# A nanobody against a Vibrionaceae J domain-containing protein

The target is a J domain-containing protein from Vibrionaceae.

Target sequence: MRSSSRRRNQYKFHILRKESSYIAIYDNEDVNVILDDLEEQGYLYLDYIRAKNSVLAVDKWQQVQKEEVARLHHKNRELQETIDALEKEIEQLEKNSRSNTSGSRTRGLNDLSPYSIIGVPEGCDDLQLIKKNHKRLSHIYHADKLQGAVSSDEMMKLINGAYELLTKK

Starting nanobody, numbered sequentially: EVQLVESGGGVVQPGGSLRLSCAASGSNIFPLLSAWYRQAPGKQRELVALILSSGKINSADSVKGRFTISRVNAKDTVYLQMNSLRPEDTALYYCYMYLIPNGDSGDYWGQGTLVTVSS

This is the structural model for those sequences.
Amino acid sequence: MRSSSRRRNQYKFHILRKESSYIAIYDNEDVNVILDDLEEQGYLYLDYIRAKNSVLAVDKWQQVQKEEVARLHHKNRELQETIDALEKEIEQLEKNSRSNTSGSRTRGLNDLSPYSIIGVPEGCDDLQLIKKNHKRLSHIYHADKLQGAVSSDEMMKLINGAYELLTKK
Amino acid sequence: EVQLVESGGGVVQPGGSLRLSCAASGSNIFPLLSAWYRQAPGKQRELVALILSSGKINSADSVKGRFTISRVNAKDTVYLQMNSLRPEDTALYYCYMYLIPNGDSGDYWGQGTLVTVSS
Repeated sequence: MRSSSRRRNQYKFHILRKESSYIAIYDNEDVNVILDDLEEQGYLYLDYIRAKNSVLAVDKWQQVQKEEVARLHHKNRELQETIDALEKEIEQLEKNSRSNTSGSRTRGLNDLSPYSIIGVPEGCDDLQLIKKNHKRLSHIYHADKLQGAVSSDEMMKLINGAYELLTKK
Repeated sequence: EVQLVESGGGVVQPGGSLRLSCAASGSNIFPLLSAWYRQAPGKQRELVALILSSGKINSADSVKGRFTISRVNAKDTVYLQMNSLRPEDTALYYCYMYLIPNGDSGDYWGQGTLVTVSS
């Protein structure tokens, strides 16, 4: 069973800093005059926080900042690990592309294989699937032309060219 | 604990002068706003003068040119120099400070010092 009266002694404090010094200003009727005066003296307003007193307000605010810095460092490390993994995946895909380049011009968006452009597995000979995917892509890029100014004519040329290559013979 | 100790009140004839002082007790006191208020019998408490930590001063129109608030930067003491006193200045004068004693900010009021201007 907890007494609610302990929590009623939390007050709002405004946190300011000048150089390496922090102060906490209790929120009262005069606070705006005091804050304006401190700002003119070079104090930077940082935030407000609730605490039992001004000493604990500064300590609490500093602890929150320390935890946020640690969280950001941890996220930065996770992002770097993700970047490293993606770079390895890209390197492997480039090695695979080199081993397939003798009969294919797959480089960048405009250099994708006809199979990749149509969205079928490499070497696919299922003409119905090829035709079905061509129709889907044609509808998608036609709708894009109606909704925005993109290079839909260039995408339609790629799609139609890939379709011709996959369906010859 | 912080206490504000006022002194300098008393009885004076019209046209006379008094100097009120208010000292804050404690260590590591940082005054952000110091002020004198007054309350005459049957009237509401009113601001007389204030001084901010920057040194900016504001005074009530009724005392402008006659009363001067000041503070000694090395001491936690604020003064009110009262010149050309009039019977209508008769009131209980209160010291008020917003200060940070030992890192903890707060509002502090003195008990008041009586000023009587009587012929």

Every structure and every change in binding here comes from computation, not from measurement.

## CDR3 and CDR1 at the target's strand and helices

Step 1. The starting design is our reference. Its CDR3 residue D107 hydrogen-bonds to target N28. True or false: with D107P, the binder no longer binds as well?

Prediction: True, it binds less well. No reliable pose emerges to show new contacts. Proline removes the carboxylate and restrains the backbone, which the loop may not accommodate with its other residues unchanged.

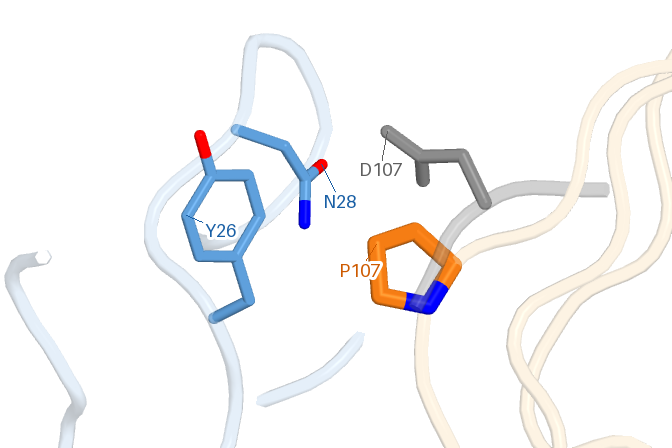
Binder D107P near target Y26 and N28, with the old side chain gray, the new one orange and target residues blue. These views use one predicted model apiece and draw its polar contacts as dashes; a bond that most other predictions lack is treated as absent in the text.

Step 2. Binder D104, also in CDR3, hydrogen-bonds to the backbone and side chain of target S54. Is D104I beneficial, detrimental or neutral?

Prediction: Detrimental. The variant's placement is uncertain, but isoleucine's side chain cannot hydrogen-bond, so it probably forfeits this polar attachment.

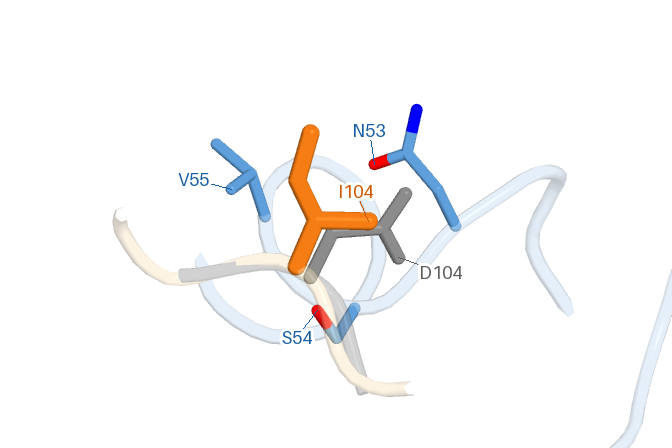
Binder D104I beside target N53, S54 and V55.

Step 3. Binder L33 in CDR1 rests against target D30 and I34, while the backbone of binder G103 hydrogen-bonds to target S54. Which way, if any, does binding move with L33Y and G103A together?

Prediction: Downward, with no dependable model of the complex. Tyrosine might crowd the helix, or alanine might restrict a bend that glycine allows. We cannot separate the two.

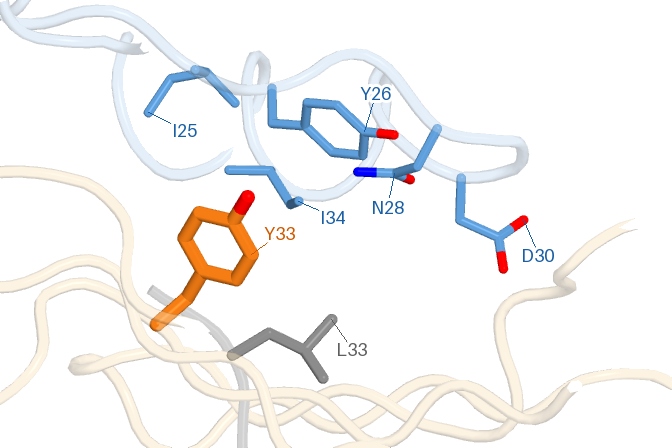
Binder L33Y with target I25, Y26, N28, D30 and I34.

Step 4. Binder I100 in CDR3 lies against I23 on the target's strand. Where does I100D belong: stronger binder, weaker binder or no change?

Prediction: Weaker binder. Its geometry is unresolved, though a charge is plausibly a poor partner for the hydrophobic target I23.

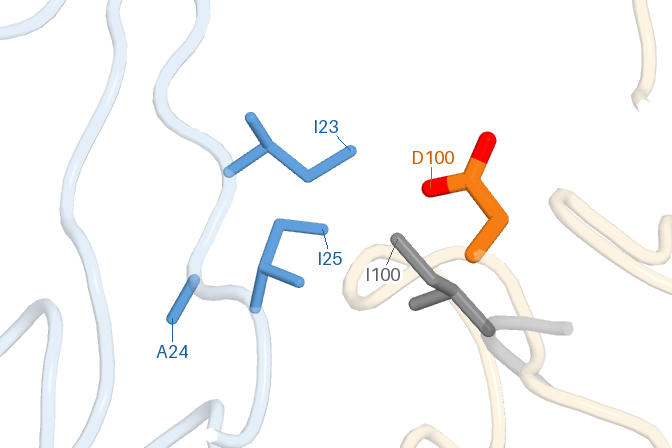
Binder I100D near target I23, A24 and I25.

Step 5. Binder S105 hydrogen-bonds to the backbone of target A24 and Y26. Both it and binder G103 also use their own backbones to bond to target S54. Would G103F with S105Y disrupt binding?

Prediction: Yes, severely, and no convincing pose is found. Large rings may not fit where CDR3 runs so close to the target, but either mutation could be responsible.

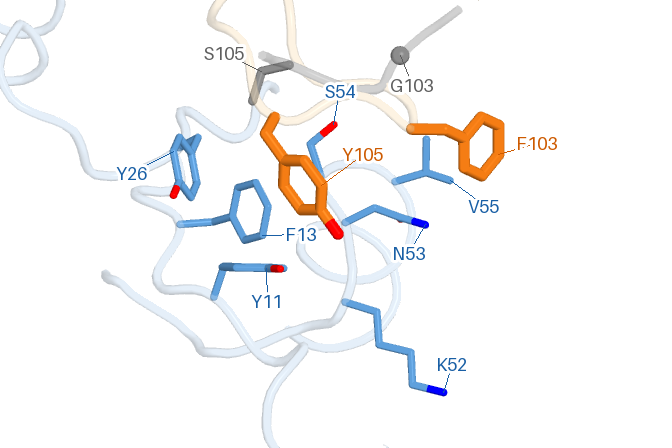
Binder G103F and S105Y, laid onto the earlier design's pose, with target Y11, F13, Y26, K52, N53, S54 and V55.

## CDR2 along the helix, and the CDR3 loop

Step 6. Still on the starting design, CDR2 residue L52 sits against V33 and D37 of the target's helix. True or false: L52R leaves the binder less able to hold the target?

Prediction: True, and by a wide margin. The model cannot place this variant with confidence. Acidic target residues lie nearby, but a long, charged arginine probably cannot replace leucine's compact fit.

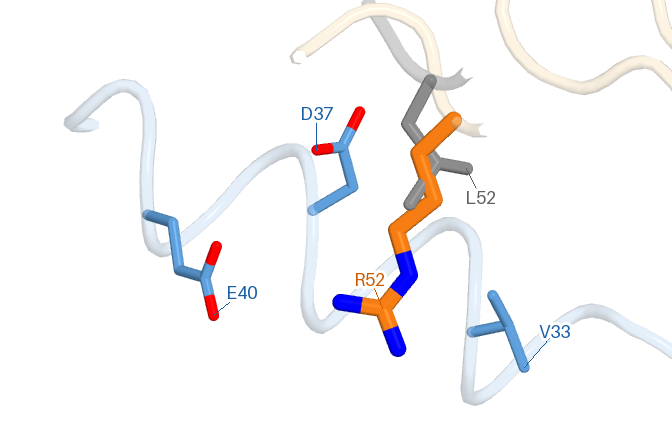
Binder L52R with target V33, D37 and E40.

Step 7. Consider binder L52 again, with its contacts to target V33 and D37. Which label suits L52Y: beneficial, detrimental or neutral?

Prediction: Strongly detrimental, again without a trustworthy pose. A charged and an aromatic replacement both fare badly, suggesting that leucine's size and shape matter here.

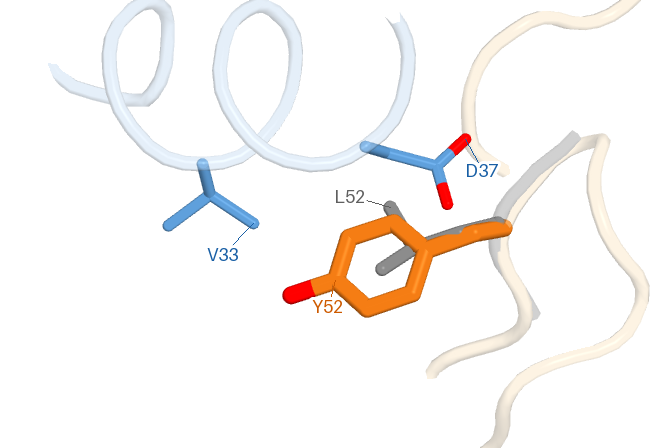
Binder L52Y beside target V33 and D37.

Step 8. Back in CDR3, binder D104 bonds to target S54, and binder S105 to target A24, Y26 and S54. In which direction, if any, do D104V and S105D take binding?

Prediction: Binding deteriorates. Binder V104 only grazes target S54, and binder D105 finds no lasting partner. Binder S53 also loses its backbone bond to target D37. The pair seems to loosen the polar network beyond CDR3, though we cannot apportion the loss.

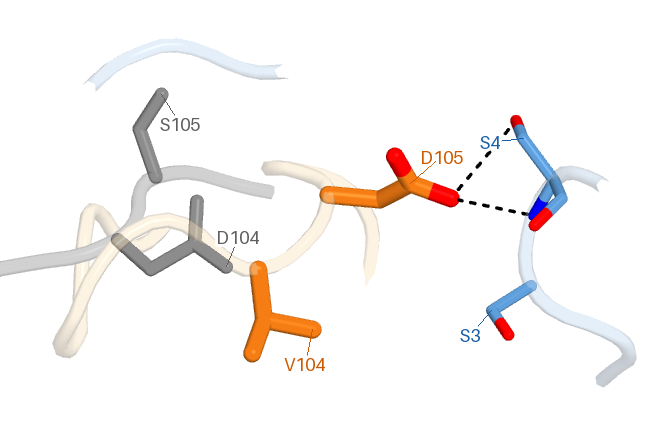
Binder D104V and S105D, with the old binder laid onto the new pose and target S3 and S4 drawn.

Step 9. The binder has its own S54, in CDR2. It hydrogen-bonds to target D37 through backbone and side chain, and leans on target Q41. Does S54E give a stronger binder, a weaker one or no change?

Prediction: A much weaker binder, with no settled pose. Glutamate would put a bulkier, negative group beside target D37, probably trading a hydrogen bond for repulsion.

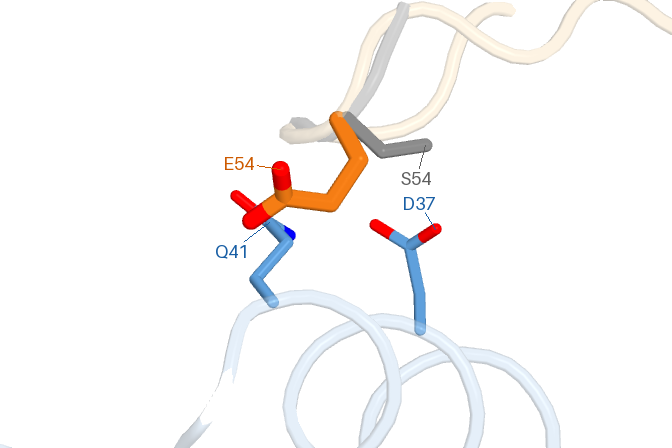
Binder S54E, laid onto the earlier design's pose, with target D37 and Q41.

Step 10. Binder S53 hydrogen-bonds to target D37 and Q41, and binder D107 to target N28. Would combining S53A and D107P disrupt binding?

Prediction: Yes, binding suffers, and the arrangement of the complex is unclear. Both mutations remove polar side chains. Since D107P is already unfavorable alone, this says little about S53A itself.

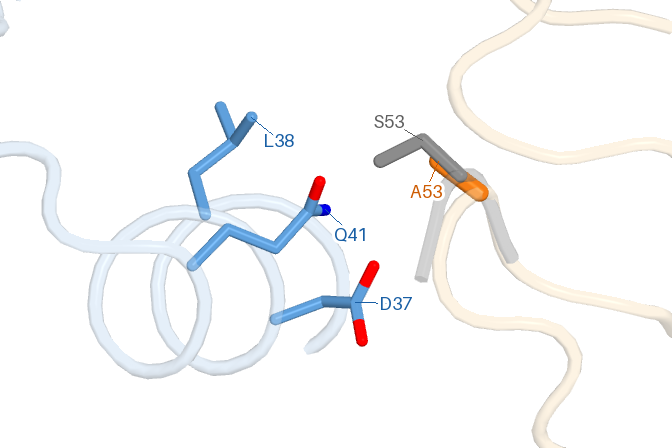
Binder S53A with target D37, L38 and Q41.

Step 11. Binder N102 in CDR3 only brushes target V55. True or false: with N102I, binding falls below that of the reference?

Prediction: True, it falls. No firm pose is available, and so faint an original contact does not explain the loss. The starting design remains the reference.

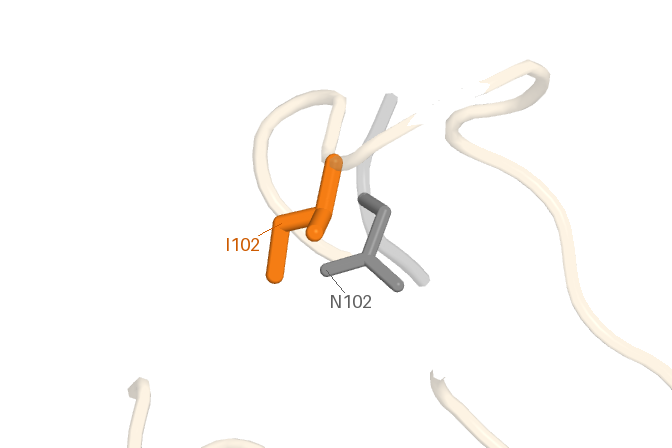
Binder N102I, with no target residue close enough to draw.

## The CDR1 rim and the neighboring loops

Step 12. Binder F30 in CDR1 makes only glancing contact with Y43, in a target loop. Would you call F30W beneficial, detrimental or neutral?

Prediction: Beneficial. Binder W30 packs against target I23, L38 and Y43, although binder L32 loses contact with target I25. The larger indole ring appears to span a hydrophobic patch that phenylalanine hardly reaches. F30W is carried forward into the new reference.

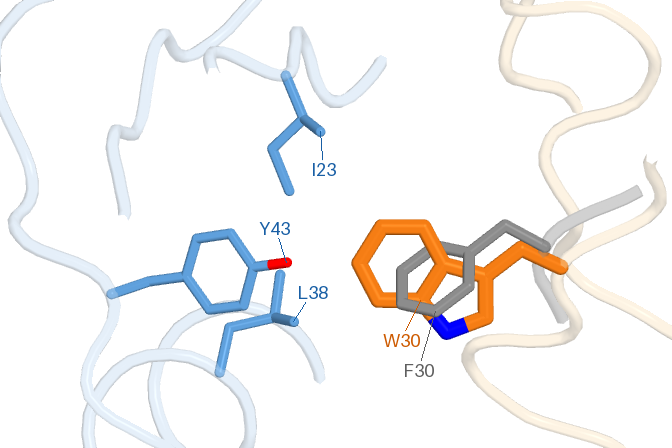
Binder F30W with target I23, L38 and Y43.

Step 13. In this reference, binder D107 lies only loosely against target Y26 and N28. Which way, if any, does D107P move binding now?

Prediction: Downward. Binder P107 makes no persistent contact. Binder Y98 also stops packing against target Y26, and binder D104 loses its bond to the backbone of target S54. With these neighbors, proline seems to unsettle CDR3. We keep the F30W design.

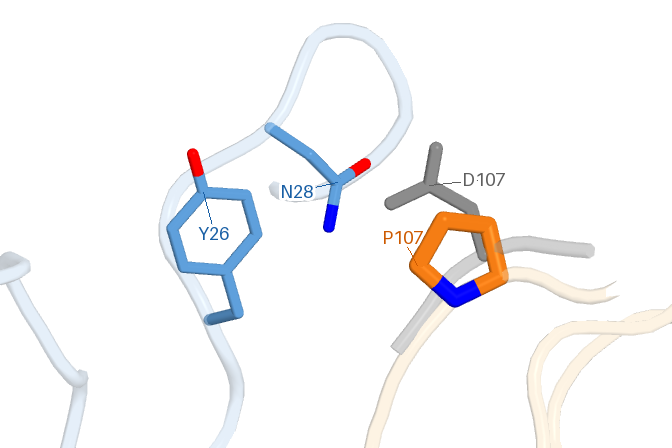
Binder D107P near target Y26 and N28.

Step 14. Binder S53 still bonds to target D37 through its backbone, and to target D37 and Q41 through its hydroxyl. How would you sort S53A alone: stronger, weaker or unchanged?

Prediction: Far weaker. Binder A53 keeps only the backbone bond. Binder P101 gains packing and a backbone bond with target S54, but binder W30 comes away from target I23, L38 and Y43. The hydroxyl therefore seems to help position the whole binder, including CDR1.

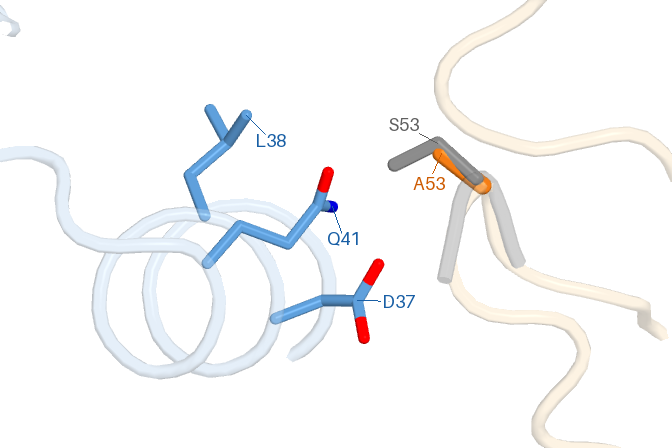
Binder S53A beside target D37, L38 and Q41.

Step 15. Binder Y98 in CDR3 packs against target I25, Y26, N28 and I34 and hydrogen-bonds to the backbone of target Y26. Binder D107 just reaches target Y26 and N28. Would Y98H with D107P disrupt binding?

Prediction: No, the pair enhances it. Binder H98 packs against target Y26, D30 and I34 and hydrogen-bonds to that aspartate, while binder P107 settles against target Y26 and N28. Binder L32 and S105 gain packing with target I25, and binder Y96 with target D30. Binder S105 gives up its bond to the backbone of target A24.

D107P alone is unfavorable on this same reference, so the smaller histidine may let the loop seat its proline. Y98H is never tried alone, however, so we cannot tell whether proline adds anything. Both mutations join F30W in the reference.

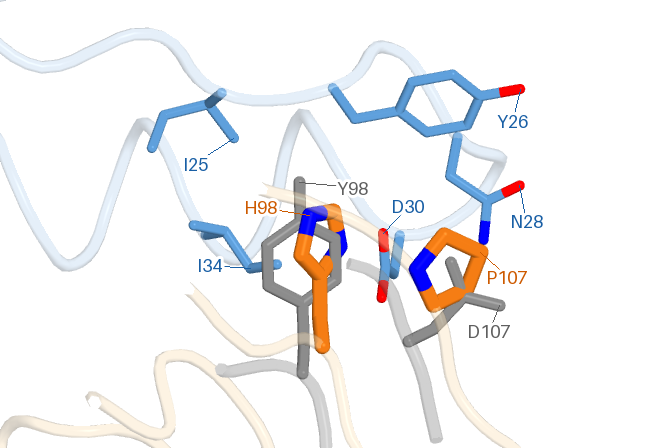
Binder Y98H and D107P with target I25, Y26, N28, D30 and I34.

Step 16. Binder Y108 in CDR3 has no stable contact with the target. True or false: Y108T makes the binder less effective than the reference?

Prediction: False, it binds about as well. Binder T108 likewise has no steady partner, although binder L33 picks up contact with target D30. This position probably contributes little to the interface, and the mutation is not kept.

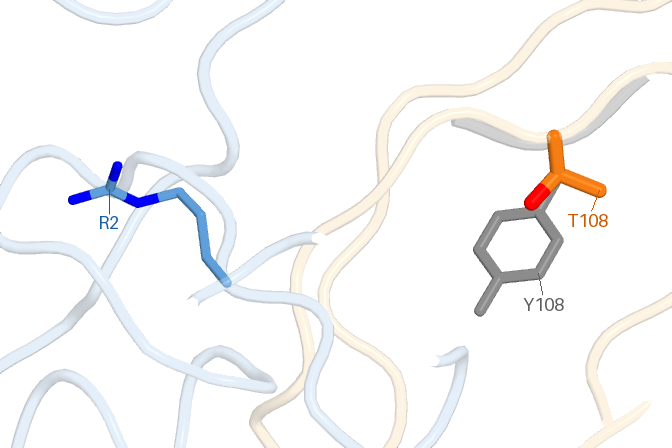
Binder Y108T with target R2.

## What this target wants from a binder

The best design carries F30W, Y98H and D107P. It is predicted to bind far better than the start, with moderate confidence in the modelled interface.

Final sequence: EVQLVESGGGVVQPGGSLRLSCAASGSNIWPLLSAWYRQAPGKQRELVALILSSGKINSADSVKGRFTISRVNAKDTVYLQMNSLRPEDTALYYCYMHLIPNGDSGPYWGQGTLVTVSS

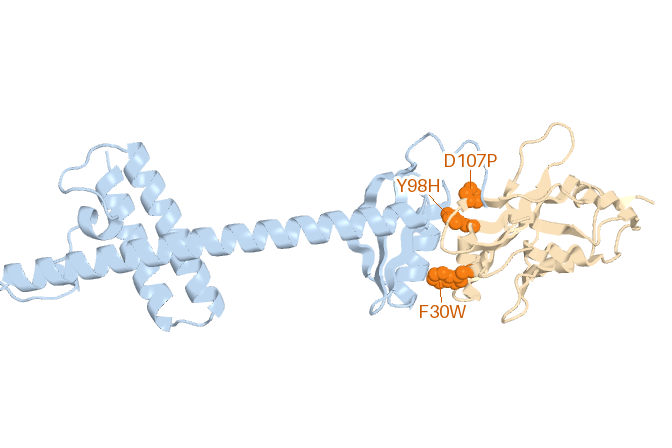
The whole final complex, with the target pale blue, the binder pale orange and side chains that differ from the start as orange spheres.

In CDR1, the predictions favor hydrophobic coverage. Binder W30 supplies a large aromatic ring for target I23, L38 and Y43, while binder L32 and L33 cover the adjoining surface around target I34.

In CDR2, they favor a compact leucine at binder position 52 against target V33 and D37, and serines at binder positions 53 and 54 to engage target D37 and Q41. Binder K56 forms a salt bridge with target E40, though no step tests it.

In CDR3, they favor binder H98 and P107 together around target Y26, N28 and D30, supported by hydrogen bonds from binder Y96 to target N28 and D30. Binder D104 and S105 provide polar links to target S54 and the backbone of target Y26.

The predictions argue against arginine or tyrosine at binder position 52, removing the hydroxyl of binder S53, and placing glutamate beside target D37. They also disfavor aspartate at binder position 100, isoleucine at 102 or 104, the paired aromatics at 103 and 105, and D107P without its histidine partner.